# Changing an antibody Fv against a DUF739 protein

The target was a DUF739 domain-containing protein from Bacillota.

Target sequence: MQIAKIKGRMTELGIKQKDVAKAWNCAEPTENQKLNGVRPIDLEEADILAMLLKFSKMEYYLFFDKEIA

Starting Fv, numbered sequentially along each chain: VH: EVQLVQSGAEVKKPGESLKISCKGSGYNFLSYFAGWVRQMPGKGLEWMGDIVPTSGVTYYSEKFKVQVTISADKSISTAYLQWSSLKASDTAMYYCARVNFWSLNPIDYWGQGTLVTVSS VL: DIVMTQTPLSLSVTPGQPASISCRSSQSLVDSDGRTALHWYLQKPGQSPQLLIYEASNRAEGVPDRFSGSGSGTDFTLKISRVEAEDVGVYYCMQAFGNTSTFGQGTKVEIK

The predicted pose of the binder on its target:
Amino acid sequence: MQIAKIKGRMTELGIKQKDVAKAWNCAEPTENQKLNGVRPIDLEEADILAMLLKFSKMEYYLFFDKEIA
Amino acid sequence: EVQLVQSGAEVKKPGESLKISCKGSGYNFLSYFAGWVRQMPGKGLEWMGDIVPTSGVTYYSEKFKVQVTISADKSISTAYLQWSSLKASDTAMYYCARVNFWSLNPIDYWGQGTLVTVSS
Amino acid sequence: DIVMTQTPLSLSVTPGQPASISCRSSQSLVDSDGRTALHWYLQKPGQSPQLLIYEASNRAEGVPDRFSGSGSGTDFTLKISRVEAEDVGVYYCMQAFGNTSTFGQGTKVEIK
């Protein structure tokens, strides 16, 4: 997950970490771990974040690390 | 082995409804977008739309967004393309597509195609 | 809408000779990371299309090294260094920038 780009979009839209925690239906400490890359996100959580932050279809790869061979 | 297996050919009349399917296997269906591409007889390829199979969010070509419905059933790894009222101009080959978002959304695997013929 | 224009629309090539296909987009296909949302496909006669090149210049798995892609921004080229009989078919570029995708018109490649 490209954390800096995702947090930059949050700042641009005025969306706070509490809003993300609400959208994910999780506790704020859990949201903070996921948003900082300490805890992984699944595909459904990525979809919710992409919709909340208005990422395009082309930007979907930003939520996941590249596969390692 | 990655496979996209589409439902069989259809012969329909104008005004009839139709839903064609594409089952993905040999990969995690939820890890890729699914899409549909039209090819009219003797013509080129036309992108119709893509679906995010986890959320059901769809992205349509402007040309097709009011003409068809794209959906997915993630429990059976299947994407669908649906018309409520077919027209003769819908006669075409329809390909389903696996879209790889890690590579900026190329179609990396294609189904075998479903031929839809609409005639009176 | 992003318009994709291929030239030529038809190409007849002597076996063993090179071929070059051009694709032009109405706007830049380069994202904020410098990656290019341009892909190439081949549809052989009677077959489904297959991916040849992704992100302008990367060969898909199993694609021979006689195929190469290049270009930037709005102008892209697919080259076949030595055309073989199995390369016959229709070649398509496709943009995947933003929320949509658009194919070029296709270039039919034949052996003469």

All structures and binding outcomes here were computed, not measured in an experiment.

Design 1. When heavy Y59A was applied to the starting Fv, the first baseline, binding was predicted to weaken. Heavy Tyr59 in CDR-H2 had rested against target Lys57, which alanine hardly reached. The ring probably supported the lysine's long hydrocarbon stem, and tyrosine was kept.

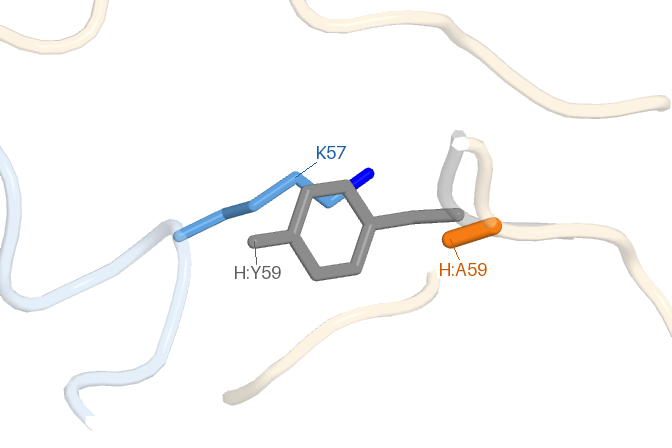
Heavy Y59A beside target Lys57, with the old side chain gray, the new one orange and the target blue. Only one of the repeated predictions is pictured each time, with dashes for its possible hydrogen bonds; some don't hold up in repeat predictions, and the text doesn't count them.

Design 2. In silico, heavy L104D sharply lowered affinity. Heavy Leu104 in CDR-H3 had leaned on target Tyr61, but with aspartate the complex could not be modelled reliably. Putting a charge where a hydrophobic side chain had met an aromatic ring was a plausible cause. Leucine stayed.

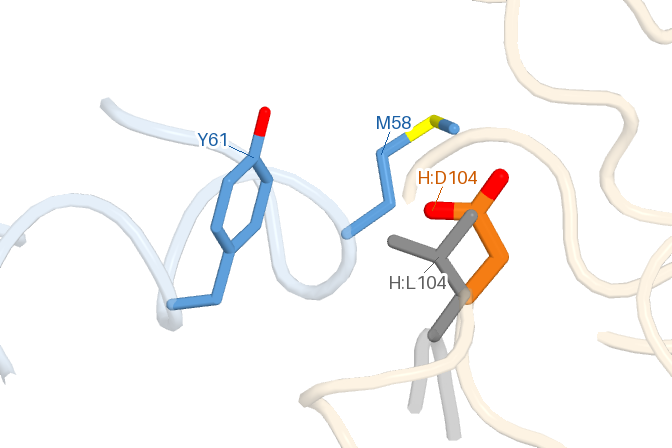
Heavy L104D with target Met58 and Tyr61.

Design 3. The predicted affinity for light D33S was essentially unaltered. Light Asp33 in CDR-L1 had formed a salt bridge with target Lys5 and a hydrogen bond to target Tyr61. Serine offered a hydrogen bond to that lysine instead, suggesting that a neutral polar group sufficed. The baseline stood.

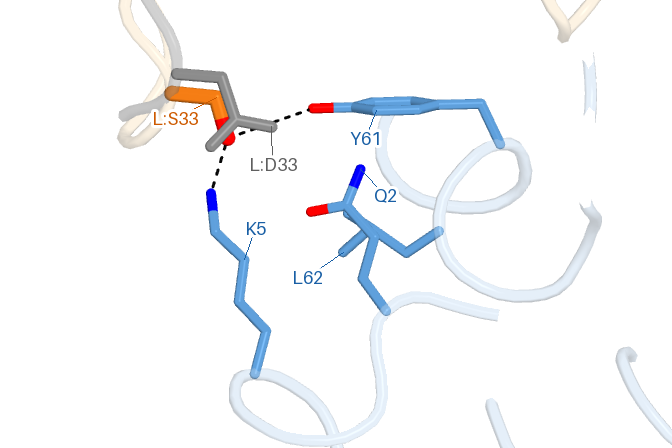
Light D33S with target Gln2, Lys5, Tyr61 and Leu62.

Design 4. With light F97L, computed binding went down steeply. Light Phe97 in CDR-L3 had lain against target Met58, and the leucine variant gave no trustworthy arrangement to inspect. Aromatic rings pair well with methionine, so hydrophobicity alone may have been insufficient. The change was dropped.

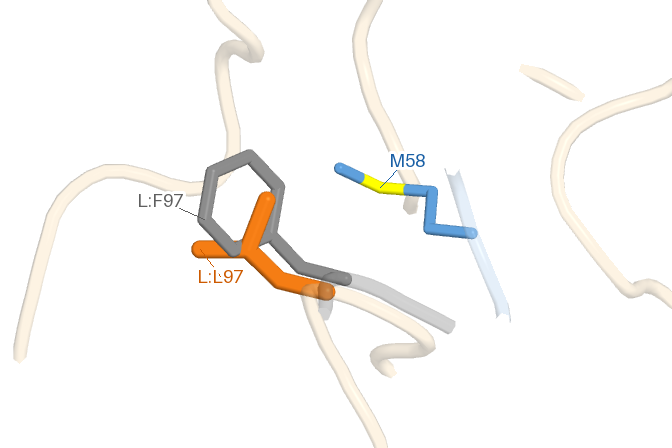
Light F97L beside target Met58.

Design 5. When heavy W102R was applied, binding was predicted to strengthen. The CDR-H3 tryptophan had only grazed target Tyr61, Phe64, Asp65 and Glu67, and arginine merely brushed target Tyr61. Elsewhere, heavy Val52 gained contact with target Leu43. With no new salt bridge to explain it, the benefit may have come from removing a bulky, poorly seated ring. This became the baseline.

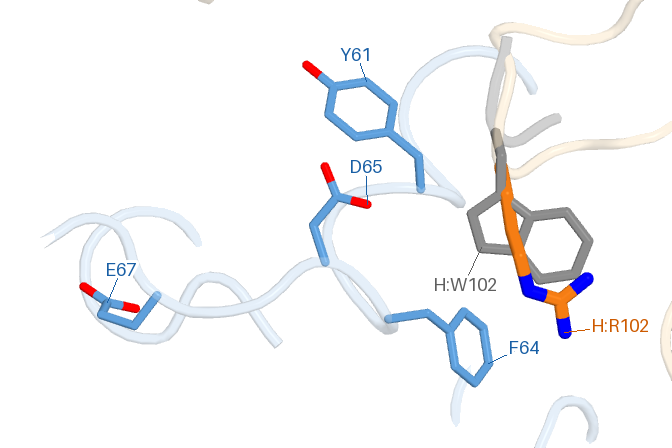
Heavy W102R with target Tyr61, Phe64, Asp65 and Glu67.

Design 6. In silico, heavy S55R/R102Y with light F97Y raised affinity. Heavy Ser55 in CDR-H2 had hydrogen-bonded to target Asp47; arginine formed a salt bridge there and stretched along target Glu44 and Ile48 in the same helix. Heavy Tyr102 settled against target Phe64, Lys66 and Glu67, while light Tyr97 kept a ring on target Met58. Heavy Tyr32 also engaged target Glu67 and heavy Val52 reached target Tyr60, though heavy Thr54 lost its hydrogen bond to target Asp47. No single change could be credited, and all three entered the baseline.

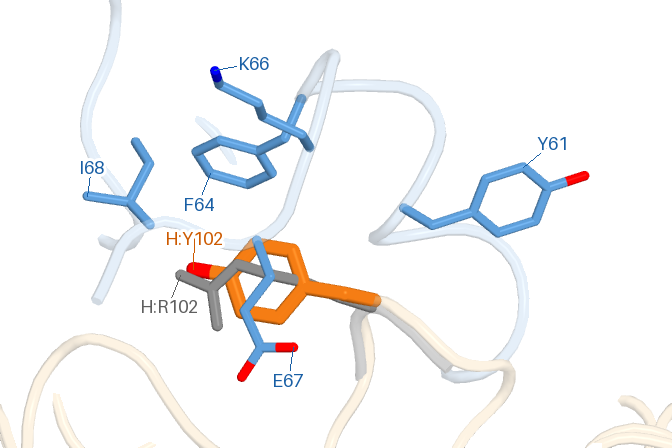
Heavy R102Y with target Tyr61, Phe64, Lys66, Glu67 and Ile68.

Design 7. The modelled affinity for heavy N105S was about the same as the baseline's. Heavy Asn105 in CDR-H3 had hydrogen-bonded to the backbone of target Lys57, which the shorter serine scarcely touched. That bond apparently contributed little, but with nothing gained, asparagine remained.

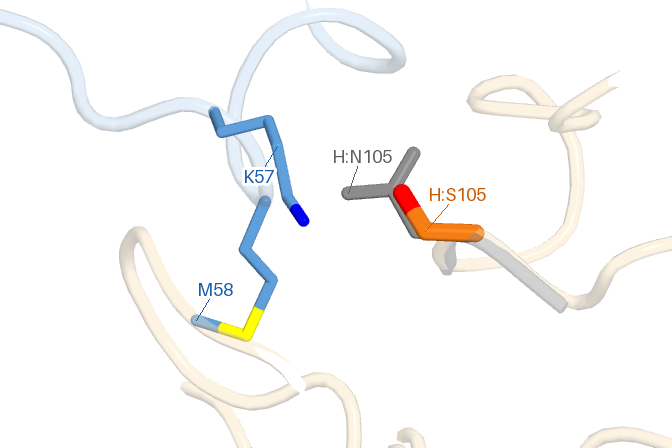
Heavy N105S with target Lys57 and Met58.

Design 8. With heavy T54W, predicted binding fell a long way. Tryptophan touched target Leu43 and Glu44 just as threonine had, but its CDR-H2 neighbour, heavy Val52, lost its hold on target Leu43, Asp47 and Tyr60. The large ring probably wedged the loop away from the surface, and it was not kept.

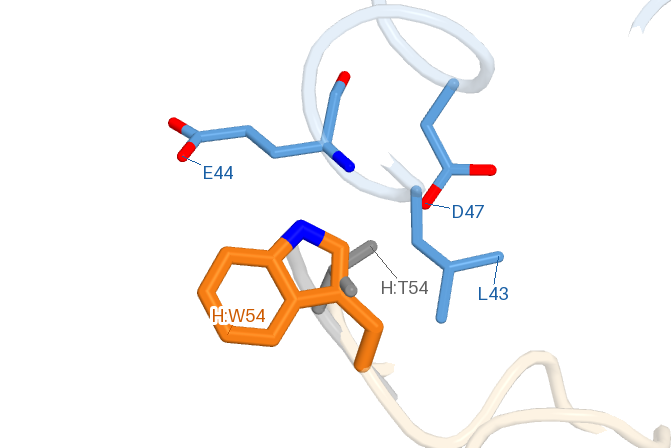
Heavy T54W with target Leu43, Glu44 and Asp47.

Design 9. When heavy V57T was applied, the modelled interaction strengthened. Threonine preserved valine's contact with target Met51 and added a hydrogen bond to target Asp47. The two side chains are nearly the same shape, so the hydroxyl likely gave the target's carboxylate a partner without disturbing the fit of CDR-H2. This became the baseline.

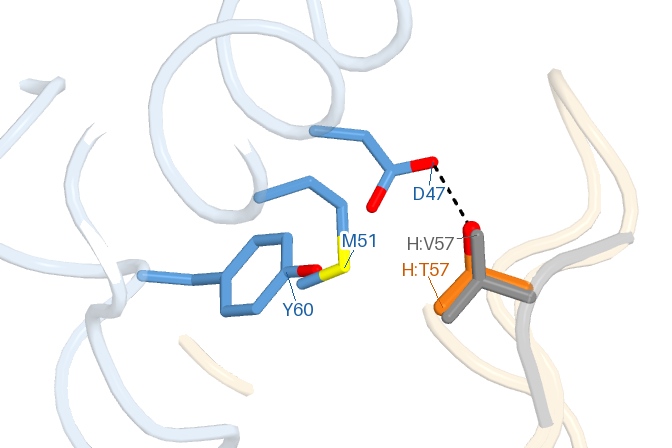
Heavy V57T with target Asp47, Met51 and Tyr60.

Design 10. In silico, light S101N did not appreciably alter affinity. Light Ser101 in CDR-L3 had barely reached target Lys57, whereas asparagine hydrogen-bonded to it. The new bond may only have repaid the cost of displacing water, and serine was retained.

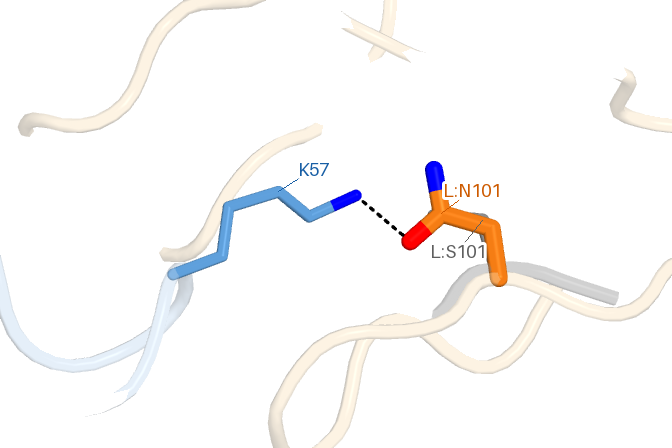
Light S101N beside target Lys57.

Design 11. The computed affinity for heavy Y102R was roughly unchanged. Tyrosine had covered target Phe64, Lys66 and Glu67, while arginine met only the glutamate, to which heavy Tyr32 and Asn100 lost their hydrogen bonds. The contacts did not explain the tie, which suggested that heavy Tyr102 had not driven the gain in design 6. The baseline kept tyrosine.

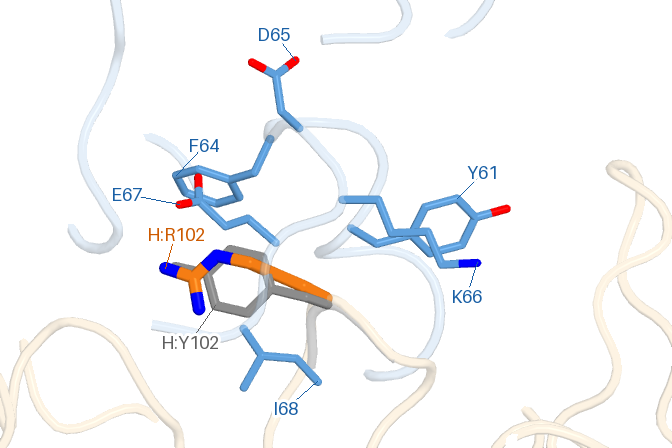
Heavy Y102R with target Tyr61 and Phe64 through Ile68.

Design 12. With heavy Y59E, predicted binding went down. Glutamate still lay against target Lys57, but formed no salt bridge and lacked tyrosine's hydrogen bond to target Tyr60. Heavy Asp50, Val52 and Thr57 all lost packing, although the threonine gained a backbone hydrogen bond to target Lys57. As with alanine, losing the ring seemed to matter, and an opposite charge was no substitute. Tyrosine stayed.

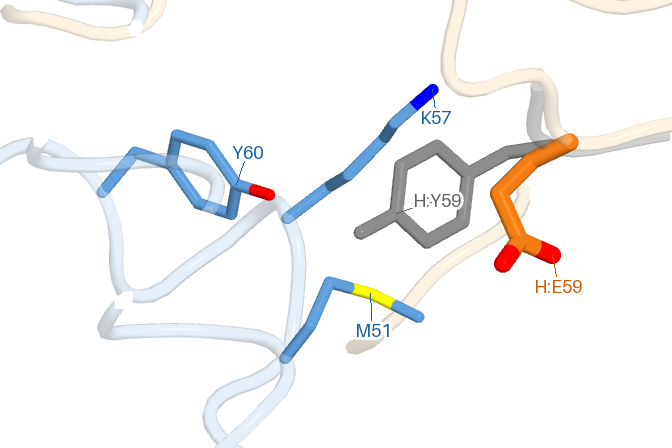
Heavy Y59E with target Met51, Lys57 and Tyr60.

Design 13. When heavy Y32V and light R35Y/T100D were applied, binding was predicted to stay about level. Heavy Val32 in CDR-H1 gave up tyrosine's contacts with target Glu67 and only skimmed target Leu43. Light Tyr35 kept arginine's contact with target Tyr61 and added target Lys66, which also gained a salt bridge to light Glu55. Light position 100 remained at the fringe of target Lys57. Gains around target Lys66, plus relief of a repulsion between heavy Asp108 and target Glu67, may have offset the losses. The baseline was unchanged.

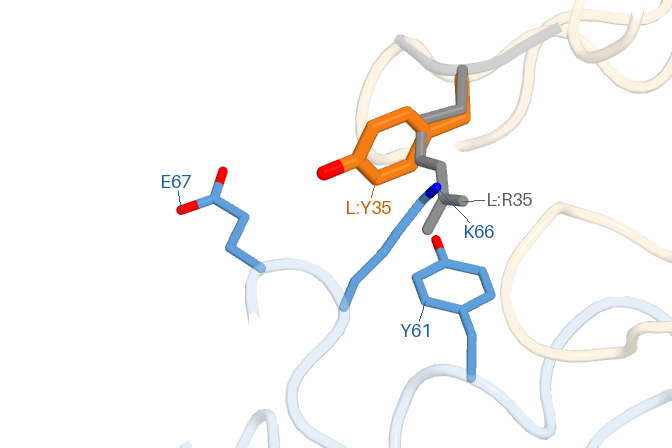
Light R35Y with target Tyr61, Lys66 and Glu67.

Design 14. In silico, heavy T57I/T58I/Y102R greatly lowered affinity. Heavy Ile57 touched target Asp47 and Met51 but could not make threonine's hydrogen bond, and heavy Arg55 lost its salt bridge to that aspartate. Heavy position 58 had no lasting target contact either way, while heavy Arg102 left the loop that tyrosine had covered. Since heavy Y102R alone had been neutral, suspicion fell on the isoleucines or the combination. All were discarded.

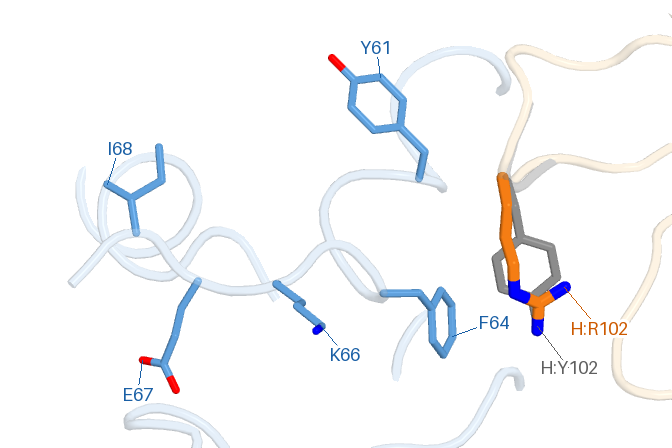
Heavy Y102R with target Tyr61, Phe64, Lys66, Glu67 and Ile68.

Design 15. The predicted affinity for heavy F33V was compromised. Heavy Phe33 in CDR-H1 had spanned target Lys57 and Tyr60, and valine held neither. Heavy Tyr59 and Asn105 picked up packing on that pair, apparently too little to replace the ring. Phenylalanine remained.

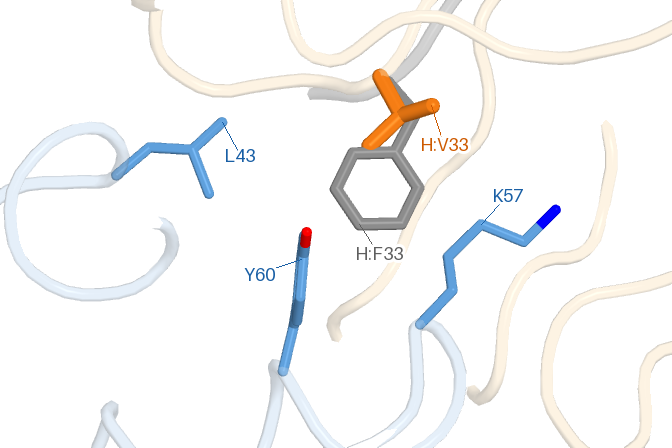
Heavy F33V with target Leu43, Lys57 and Tyr60.

Design 16. With heavy T57V/F101H and light D33S, computed binding went down. Heavy Val57 lost the hydrogen bond to target Asp47. Heavy His101 kept phenylalanine's contacts with target Leu43, Tyr60 and Phe64, but brought a more polar ring to this hydrophobic patch. Light Ser33 traded the salt bridge with target Lys5 for a hydrogen bond and let go of target Gln2. Undoing design 9 probably contributed, while histidine's share could not be separated. The baseline stood.

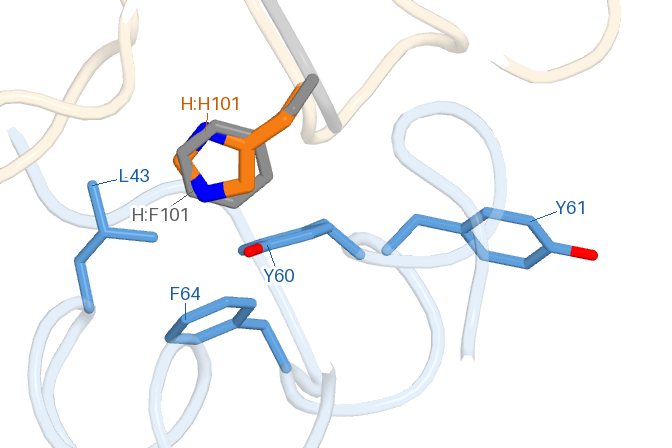
Heavy F101H with target Leu43, Tyr60, Tyr61 and Phe64.

Design 17. When heavy T54S/R55S and light D31Y were applied, binding was predicted to weaken severely. Heavy Ser54 kept target Glu44 but lost target Leu43, and heavy Ser55 replaced arginine's packing and salt bridge with a hydrogen bond to target Asp47. Heavy Thr57 also lost its bond to that aspartate. Light Tyr31 lay against target Met58 and Tyr61 without light Asp31's hydrogen bond to the latter. A loosened CDR-H2 was a plausible cause, though no change was isolated, and none was kept.

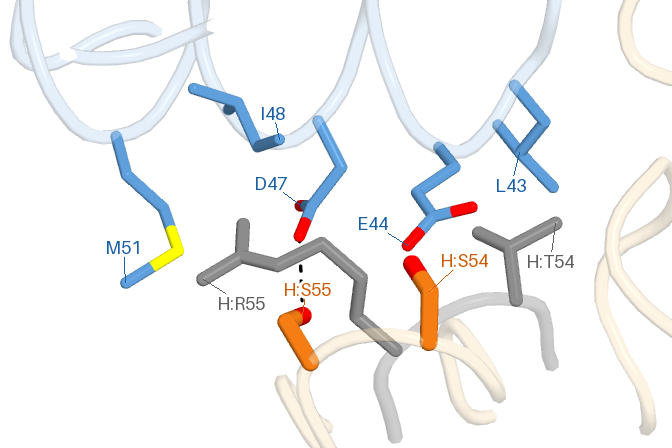
Heavy T54S/R55S with target Leu43, Glu44, Asp47, Ile48 and Met51.

Design 9 was the best overall. It carried heavy S55R/V57T/W102Y and light F97Y, had a confidently modelled interface, and was predicted to bind far better than the starting Fv.

Final sequence: VH: EVQLVQSGAEVKKPGESLKISCKGSGYNFLSYFAGWVRQMPGKGLEWMGDIVPTRGTTYYSEKFKVQVTISADKSISTAYLQWSSLKASDTAMYYCARVNFYSLNPIDYWGQGTLVTVSS VL: DIVMTQTPLSLSVTPGQPASISCRSSQSLVDSDGRTALHWYLQKPGQSPQLLIYEASNRAEGVPDRFSGSGSGTDFTLKISRVEAEDVGVYYCMQAYGNTSTFGQGTKVEIK

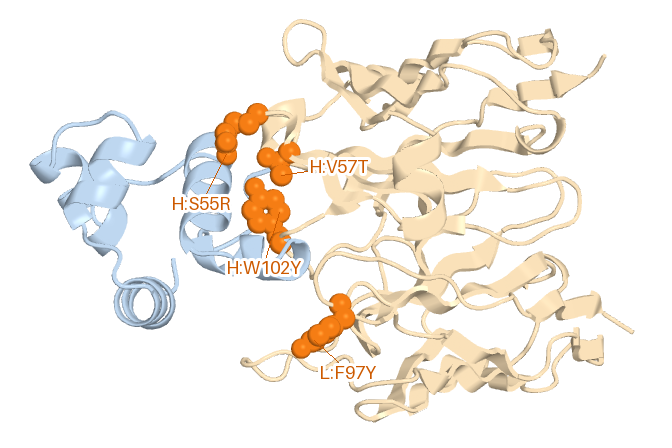
The final complex, with the target pale blue, the Fv pale orange and the side chains that differ from the start as orange spheres.

Along the target helix bearing Leu43, Glu44 and Asp47, the predictions favored a close-fitting CDR-H2 with polar partners for the aspartate. That meant a compact threonine at heavy 54, threonine's hydroxyl at heavy 57 and arginine at heavy 55, though the arginine was only tested alongside other changes. Around target Lys57, Met58, Tyr60 and Tyr61, they favored aromatic rings at heavy 33, heavy 59 and light 97, and a hydrophobic leucine at heavy 104. Heavy 102 did about equally well with tyrosine or arginine, and arginine beat tryptophan.

The predictions argued against shrinking the rings around target Lys57 and Met58, adding bulk at heavy 54, or placing an acid at heavy 59 or 104. Adding or removing a hydrogen bond to target Lys57 through light 101 or heavy 105 made little difference. The polar addition most clearly favored was the one at target Asp47 that preserved the shape already in place.